# A minibinder against a Sphaerotilaceae serine protease

The starting design is an 85-residue minibinder, with three helices and a C-terminal strand, set against a serine protease from Sphaerotilaceae. Its structures and every gain, loss or neutral effect described here are computational estimates, not measurements.

Target: MTRSTAPTFDPLSGPSAGPRRRELLALGALGAIGAMGLMPSSARAQEMSNTLPDLIDRSRQAVVAVGTFAATDNPRFGFRGTGFVVGDGRLIVTCAHVIPNPIEKDLAITVAPTGNASGAPQLRPVKLLRRDTTHDLAVLELADDKPALVNVLQLAPVNGDQPVVREGSAVALMGYPIGTALGVTMATHRGVVAAVTRAALPAPTSGSLSDRAVRQLRDGPMEFLQLDITAYPGNSGGPLLEIATGKVVGVVNMVVLKGTRESALSAPSGISYAVPVRYVVPLLGK

Starting binder: SRLSPEERERRLDQLDELAAFIRDNGDRMSREELVSFAATLIRQMDRTDDEVLAGSILYAIITISRSNPRFAEALAEAGLRIVFI

This is the structural model for those sequences.
Amino acid sequence: MTRSTAPTFDPLSGPSAGPRRRELLALGALGAIGAMGLMPSSARAQEMSNTLPDLIDRSRQAVVAVGTFAATDNPRFGFRGTGFVVGDGRLIVTCAHVIPNPIEKDLAITVAPTGNASGAPQLRPVKLLRRDTTHDLAVLELADDKPALVNVLQLAPVNGDQPVVREGSAVALMGYPIGTALGVTMATHRGVVAAVTRAALPAPTSGSLSDRAVRQLRDGPMEFLQLDITAYPGNSGGPLLEIATGKVVGVVNMVVLKGTRESALSAPSGISYAVPVRYVVPLLGK
Amino acid sequence: SRLSPEERERRLDQLDELAAFIRDNGDRMSREELVSFAATLIRQMDRTDDEVLAGSILYAIITISRSNPRFAEALAEAGLRIVFI
């Protein structure tokens, strides 16, 4: 039925920067964590040291494991990724790819125990409220009648087309790398926003130049945050927090690995990406 | 010299058409064809100095890989893996 000939993608339209731009983005972000040594040394050092541990402590119960639940499974909770609680404590943000398609089992989250770590993680049922595959985002809602979760994360303010976070900003990623099946607890990784990558979104219909031009005028190009943070399987859906403000600036969703499969496994120098929090905001008001 | 806005739009249209072609026909394409397309996309992304075009190629690679496992394997063979973590 389909008799389409492969479209031609014309190579090279101008001088190429080659791998230099790629290498600079990968390497430039590996510098020292964004210590702010330009203020009085004792006050700045103490504040930065205590700020990240304090941020982790305040944020821990708002960062959740996302997965499936079936009473007949072993383990009954099927870990799929990370999410975080926003709003009035009933909404959870995660990545769209963390949610199965189709959804065949009940969805659930687990919440870490309060500081007396004597209890098991609390399991709460959730349902899919919205899925945005364009930006790889999803919002889940608590599906039980129990009280809303008390701890929530605040999103960075979104001001029109201005970036929600600057390149070089110190950021932390919280989540459940490698999942919960191996006894792994929540982990925090820190780094900086290395770059903001921009993409023109494809037209809603194939090949229409005017449709993309209209979308571009209305929405602007899509942004991705390129990070100098090592992220691992299980981190997807986790909040990217700006350390200085404690607010969510993005949602981590993928790593891009260069080289053959063999070389990538032996010397992994991936580039982590996050979706800016501006794309979360519209999903919450529905 | 740099891409004009008109040349960038033409390249973006070609990219959109290629992505749609792979989406619609990828299951019927040979492995060699998929690897060739993946290698071309990687090369174009690496060589262009137009940031929007490079980002748009990356976005296309990500979205095709998410929906088509055969393309994801071809991409890995051509030297780039997308890991949804």
């Amino acid at each position: 039925m389909t008799r389409s000939t492969a479209p031609t993608f014309d190579p090279l339209s101008g001088p190429s920067a080659g791998p230099r731009r790629r290498e600079l983005l990968a390497l430039g972000a590996l510098g020292a964590i964004g210590a702010m040594g330009l203020m009085p040394s004792s006050a700045r050092a103490q504040e930065m040291s205590n700020t990240l541990p304090d941020l982790i402590d305040r944020s821990r119960q708002a960062v959740v494991a996302v997965g499936t639940f079936a009473a007949t499974d072993n383990p009954r909770f099927g870990f799929r990724g990370t999410g975080f609680v926003v709003g009035d404590g009933r909404l959870i943000v995660t990545c769209a790819h963390v949610i199965p398609n189709p959804i065949e089992k009940d969805l659930a989250i687990t919440v870490a125990p309060t500081g007396n770590a004597s209890g098991a993680p609390q399991l709460r049922p959730v349902k899919l409220l919205r899925r945005d595959t364009t930006h790889d985002l999803a919002v889940l809602e608590l599906a039980d009648d129990k009280p809303a979760l008390v701890n929530v994360l605040q999103l960075a303010p979104v001001n029109g087309d201005q970036p929600v976070v600057r390149e070089g900003s110190a950021v932390a990623l919280m989540g459940y790398p490698i999942g919960t099946a191996l006894g792994v607890t929540m982990a925090t990784h820190r780094g900086v926003v290395a770059a903001v990558t921009r993409a023109a979104l494809p037209a809603p219909t194939s090949g229409s130049l005017s449709d993309r031009a209209v979308r571009q005028l209305r929405d602007g190009p899509m942004e991705f945050l390129q990070l100098d943070i090592t992220a691992y399987p299980g981190n997807s859906g986790g909040p990217l927090l700006e350390i200085a403000t404690g607010k969510v600036v993005g949602v981590v969703n993928m790593v891009v690995l260069k080289g053959t499969r063999e070389s990538a496994l032996s010397a992994p120098s991936g580039i982590s990406y996050a979706v800016p929090v501006r794309y979360v905001v519209p999903l919450l008001g529905k | 010299s740099r891409l004009s806005p008109e040349e960038r739009e033409r390249r973006l249209d070609q990219l959109d058409e290629l992505a749609a072609f792979i989406r619609d026909n990828g299951d019927r394409m040979s492995r060699e064809e998929l690897v060739s397309f993946a290698a071309t996309l990687i090369r174009q992304m690496d060589r262009t100095d137009d940031e929007v075009l490079a980002g748009s190629i990356l976005y296309a690679i990500i979205t095709i890989s998410r929906s088509n496992p055969r393309f994801a394997e071809a991409l890995a063979e051509a030297g780039l893996r997308i890991v949804f973590i």

The binder's strand pairs with the target's strand at Val255 and Leu257, and terminal Ile85 lodges beside target Ala231 to Ser236. Helix 3 lies across target Ala200, Met222 and Met254. Helices 1 and 2 hold the target's N-terminal loop around Phe9, while helix 1 also forms salt bridges with target Arg212. Below, residues belong to the binder unless assigned to the target.

## Step 1: Arg43Tyr

Arg43, in helix 2, has no steady target contact. With tyrosine there, the design underperforms in silico. The ring packs on target Leu12, and Arg28 and Glu33 pick up target Arg3, so the added contacts do not explain the loss.

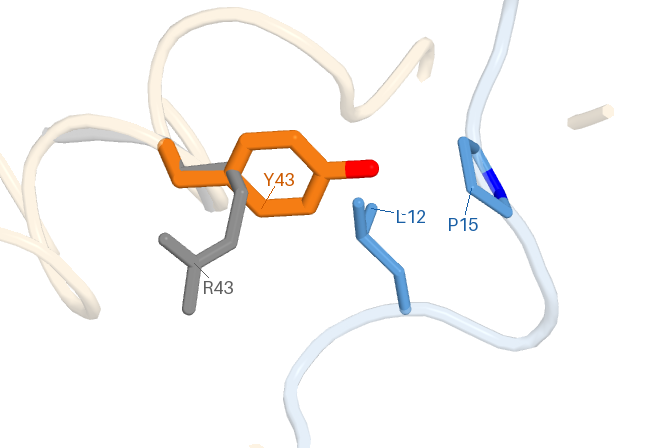
Arg43Tyr near target Leu12 and Pro15, with the old side chain gray, the new one orange and target residues blue. Here and below, any dashes link polar atoms that lie close in one sampled model; some don't hold up in repeat predictions, and the text doesn't count them.

## Step 2: Gln14Glu/Arg81Lys/Val83Ile

Gln14 rests on target Phe9, while Arg81 and Val83 pair through their backbones with target Leu257 and Val255, both packing on Leu257. The prediction is essentially unchanged. Glu14 lets go, the pose shifts and helix 1 loosens on the target's N-terminal loop. The strand keeps its contacts, as expected of conservative replacements in a backbone pairing.

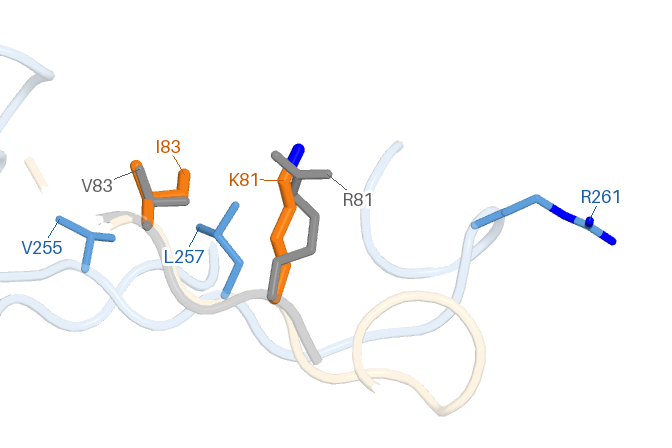
Val83Ile and Arg81Lys beside target Val255, Leu257 and Arg261.

## Step 3: Arg81Lys

This time only Arg81, the partner of target Leu257, changes. The effect is neutral in silico. Lysine, also long and positive, preserves the hydrogen bonding and packing. The same helix 1 contacts slip as the pose shifts, so that loosening does not require Gln14Glu.

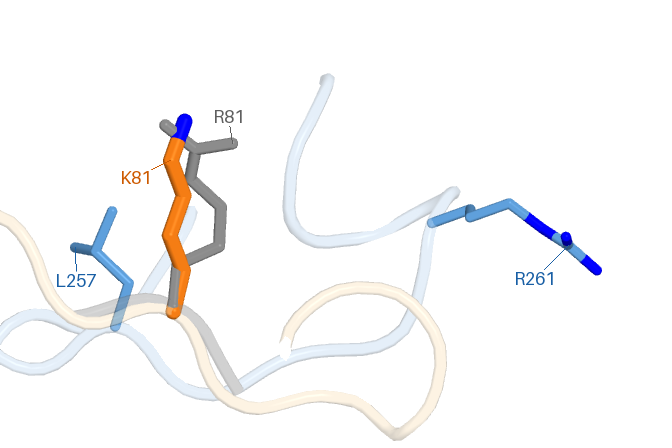
Arg81Lys with target Leu257 and Arg261.

## Step 4: Leu15Arg/Asp46Ser/Ile62Val

Leu15 packs on target Phe9, Asp46 forms a salt bridge with target Lys258, and Ile62 touches target Met254. The result is a large predicted loss, with no reliable placement of the binder. Putting charge in a hydrophobic contact or removing the salt bridge could be responsible, but the substitutions cannot be separated.

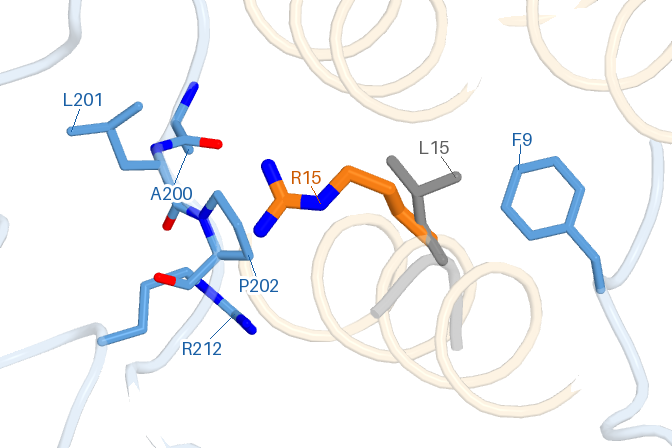
Leu15Arg laid onto the earlier pose, near target Phe9, Ala200, Leu201, Pro202 and Arg212.

## Step 5: Leu58Phe

Leu58, in helix 3, leans on target Tyr273. Phenylalanine performs about equally in silico. Its ring also reaches target Met254 and Val256, but helix 1 sheds contacts with the target's N-terminal loop, perhaps cancelling any benefit.

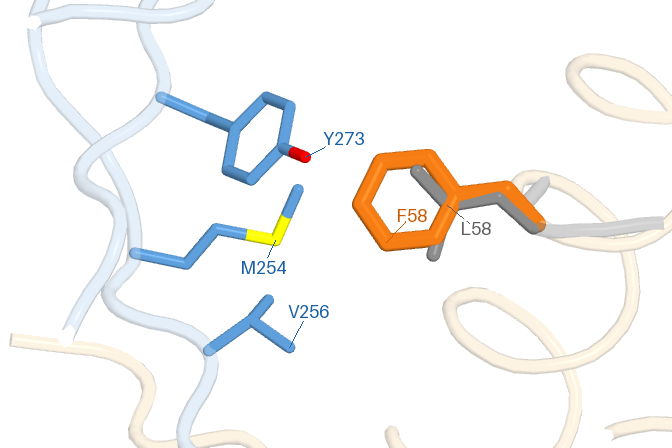
Leu58Phe against target Met254, Val256 and Tyr273.

## Step 6: Val52Leu

Val52, in helix 3, only grazes target Arg198, Ala199 and Ala200. Leucine outperforms it in silico, and this design becomes the running best. The longer side chain packs on that whole stretch, probably filling a gap valine cannot span. The gain comes despite lost helix 1 contacts with target Thr5, Pro7 and Phe9.

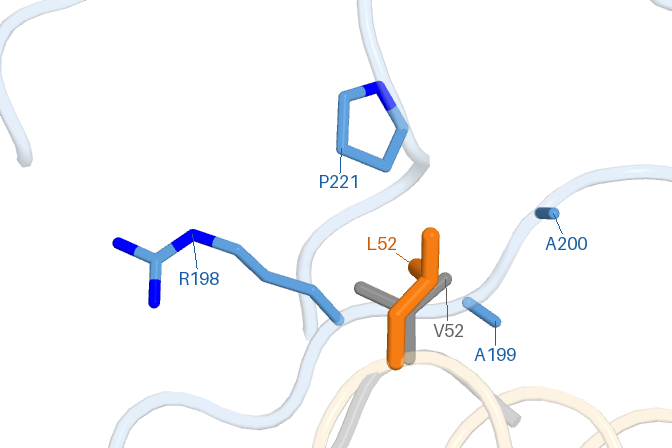
Val52Leu beside target Arg198, Ala199, Ala200 and Pro221.

## Step 7: Tyr59Leu

Tyr59 hydrogen-bonds to the backbone of target Thr134 and packs on target Ala199, Leu201, Pro202 and Met222. Leucine leaves the prediction level with the running best. It gives up the hydrogen bond but covers target Ala199, Met222 and Phe224, suggesting that hydrophobic packing is enough here.

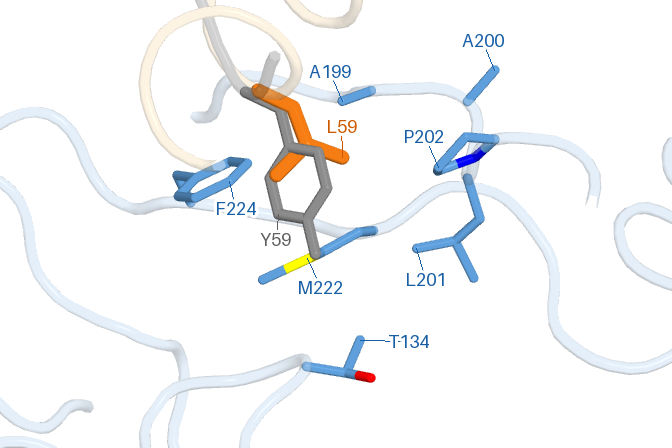
Tyr59Leu among target Thr134, Ala199 to Pro202, Met222 and Phe224.

## Step 8: Glu9Gln/Leu52Arg/Ile62Pro

Glu9 forms a salt bridge with target Arg212, Leu52 covers target Arg198 to Ala200, and Ile62 meets target Met254. The variant underperforms badly in silico and finds no dependable pose. Each substitution is suspect: glutamine lacks the negative charge, arginine brings like charge toward target Arg198, and proline tends to break helices.

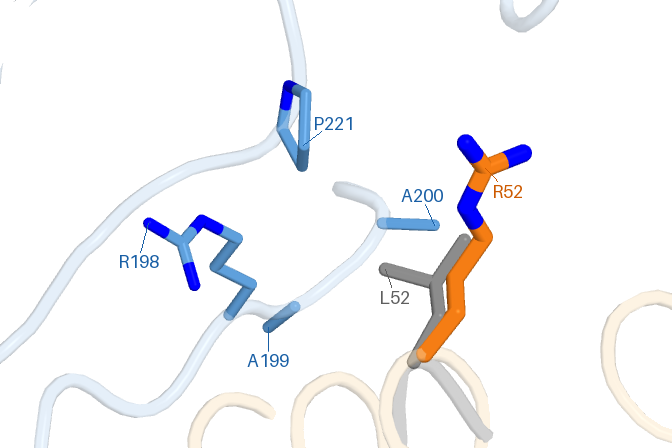
Leu52Arg laid onto the earlier pose, by target Arg198 to Ala200 and Pro221.

## Step 9: Ile62Leu/Leu80Val/Ile82Phe

Ile62 contacts target Met254, Leu80 target Val256 and Lys258, and Ile82 target Val256. A large predicted loss follows, and the binder sits differently. Leu62 moves to target Tyr232 and Leu257, Val80 scarcely reaches the target's strand, and Phe82 spreads over target Pro202, Met254, Val256 and Tyr273. All remain hydrophobic, so the trouble is probably shape.

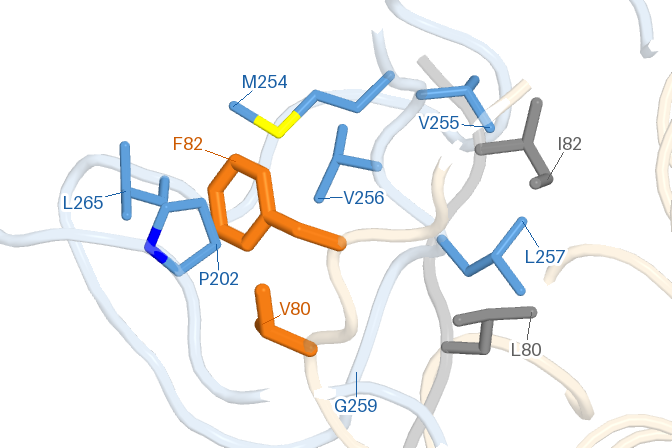
Ile82Phe and Leu80Val, with the old binder laid onto the new pose, near target Pro202 and Met254 to Leu257.

## Step 10: Ala20Trp/Ile62Val/Val83Asp

Ala20, in helix 1, has no lasting target contact; Ile62 touches target Met254, and Val83 pairs with the backbone of target Val255. Together the substitutions give a predicted gain and a new running best.

Trp20 hydrogen-bonds to the backbone of target Ala203 and packs along target Pro204, Thr205 and Ser206. Val62 keeps its contact, and Asp83 keeps the pairing and touches target Leu257. The pose shifts, and Ile85 loses its backbone bond to target Asn253. Tryptophan's broad ring and NH donor make it the likeliest contributor, though it is not tested alone.

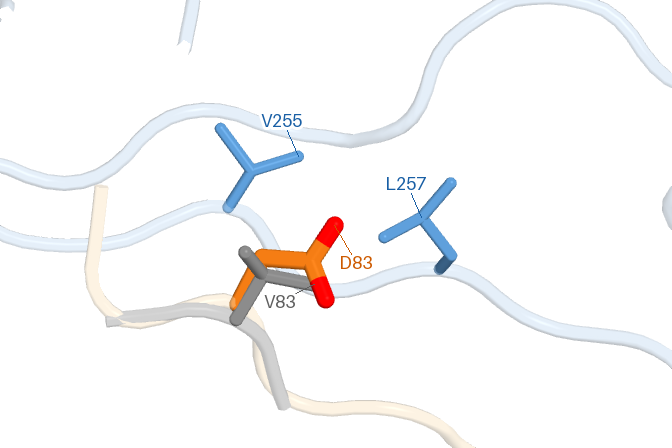
Val83Asp beside target Val255 and Leu257, with the old binder laid onto the new pose.

## Step 11: Arg11Leu/Gln14Arg/Ile85Leu

Arg11 and Gln14 brush target Phe9 and Asp10, while Ile85 fills its pocket and bonds to the backbone of target Gly234, Asn235 and Ser236. In silico, little changes. Neither Leu11 nor Arg14 holds a contact. Leu85 loses some backbone bonds but packs more widely, so the pocket seems to accept either isomer.

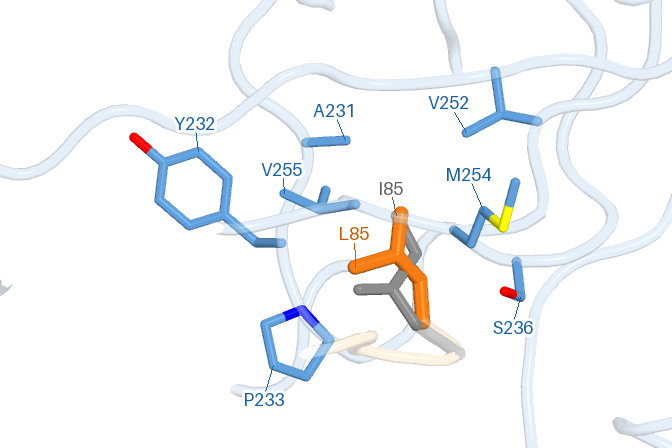
Ile85Leu among target Ala231 to Pro233, Ser236, Val252, Met254 and Val255.

## Step 12: Leu3Gly

Leu3, in the binder's opening loop, makes no stable target contact. Glycine brings no appreciable predicted change. It makes no contact either, as fits a position outside the interface.

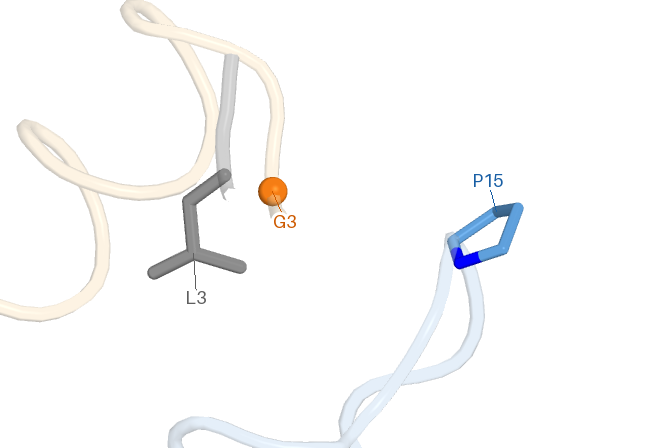
Leu3Gly with target Pro15.

## Step 13: Glu51Asp/Tyr59Gly/Leu80Ala

Glu51 touches target Arg20, Tyr59 spans target Thr134, Ala199, Pro202, Met222 and Phe224, and Leu80 rests on target Val256 and Lys258. The predicted loss is large, and no trustworthy pose emerges. Every side chain shrinks, probably stripping away packing, and glycine may also destabilize helix 3.

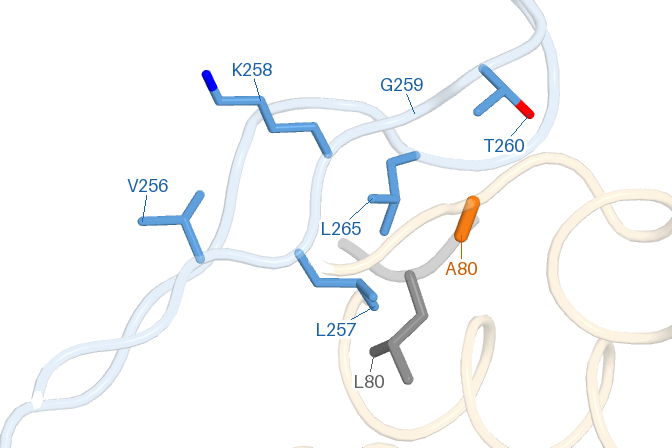
Leu80Ala near target Val256 to Thr260 and Leu265.

## Step 14: Gln14Tyr/Leu52Tyr/Leu80Asp

Gln14 skims the target's N-terminal loop, Leu52 lies on target Arg198 to Ala200, and Leu80 on target Val256 and Lys258. This combination heavily underperforms in silico, leaving the binding mode uncertain. Tyrosine may crowd position 52, and aspartate is a poor partner for target Val256, but neither is isolated.

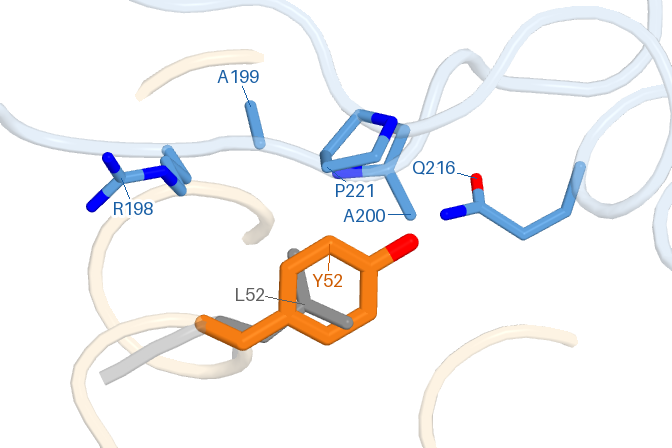
Leu52Tyr laid onto the earlier pose, near target Arg198 to Ala200, Gln216 and Pro221.

## What this target wants

The overall best comes from step 10 and carries Ala20Trp/Val52Leu/Ile62Val/Val83Asp. It outperforms the start in silico, with a confidently modelled interface.

Final binder: SRLSPEERERRLDQLDELAWFIRDNGDRMSREELVSFAATLIRQMDRTDDELLAGSILYAIVTISRSNPRFAEALAEAGLRIDFI

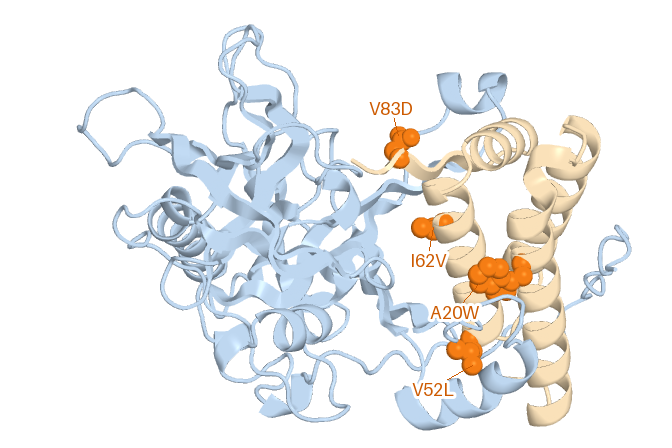
The final complex, target pale blue and binder pale orange, with side chains that differ from the start as orange spheres.

The predictions favor a strand paired along target Val255 and Leu257, ending in isoleucine or leucine at 85. Positions 81 and 83 bond through the backbone and tolerate the replacements tried, whereas 80 and 82 are best left as leucine and isoleucine.

On helix 3 they favor leucine at 52, the only gain traced to a single substitution, along with leucine or phenylalanine at 58, tyrosine or leucine at 59, and valine or isoleucine at 62. The best design also places Trp20 on the target's Ala203 to Ser206 loop, keeps Leu15, Leu41 and Ile57 around target Phe9, and sets acidic Glu9, Asp13 and Asp16 against target Arg212 and Asp46 against target Lys258.

Tyrosine at 43 is disfavored even on its own. The other cautions rest on combined substitutions: avoid arginine at 15 or 52, aromatics at 52 or 82, glycine or proline in helix 3, smaller or charged residues at 80, and removing the salt bridges.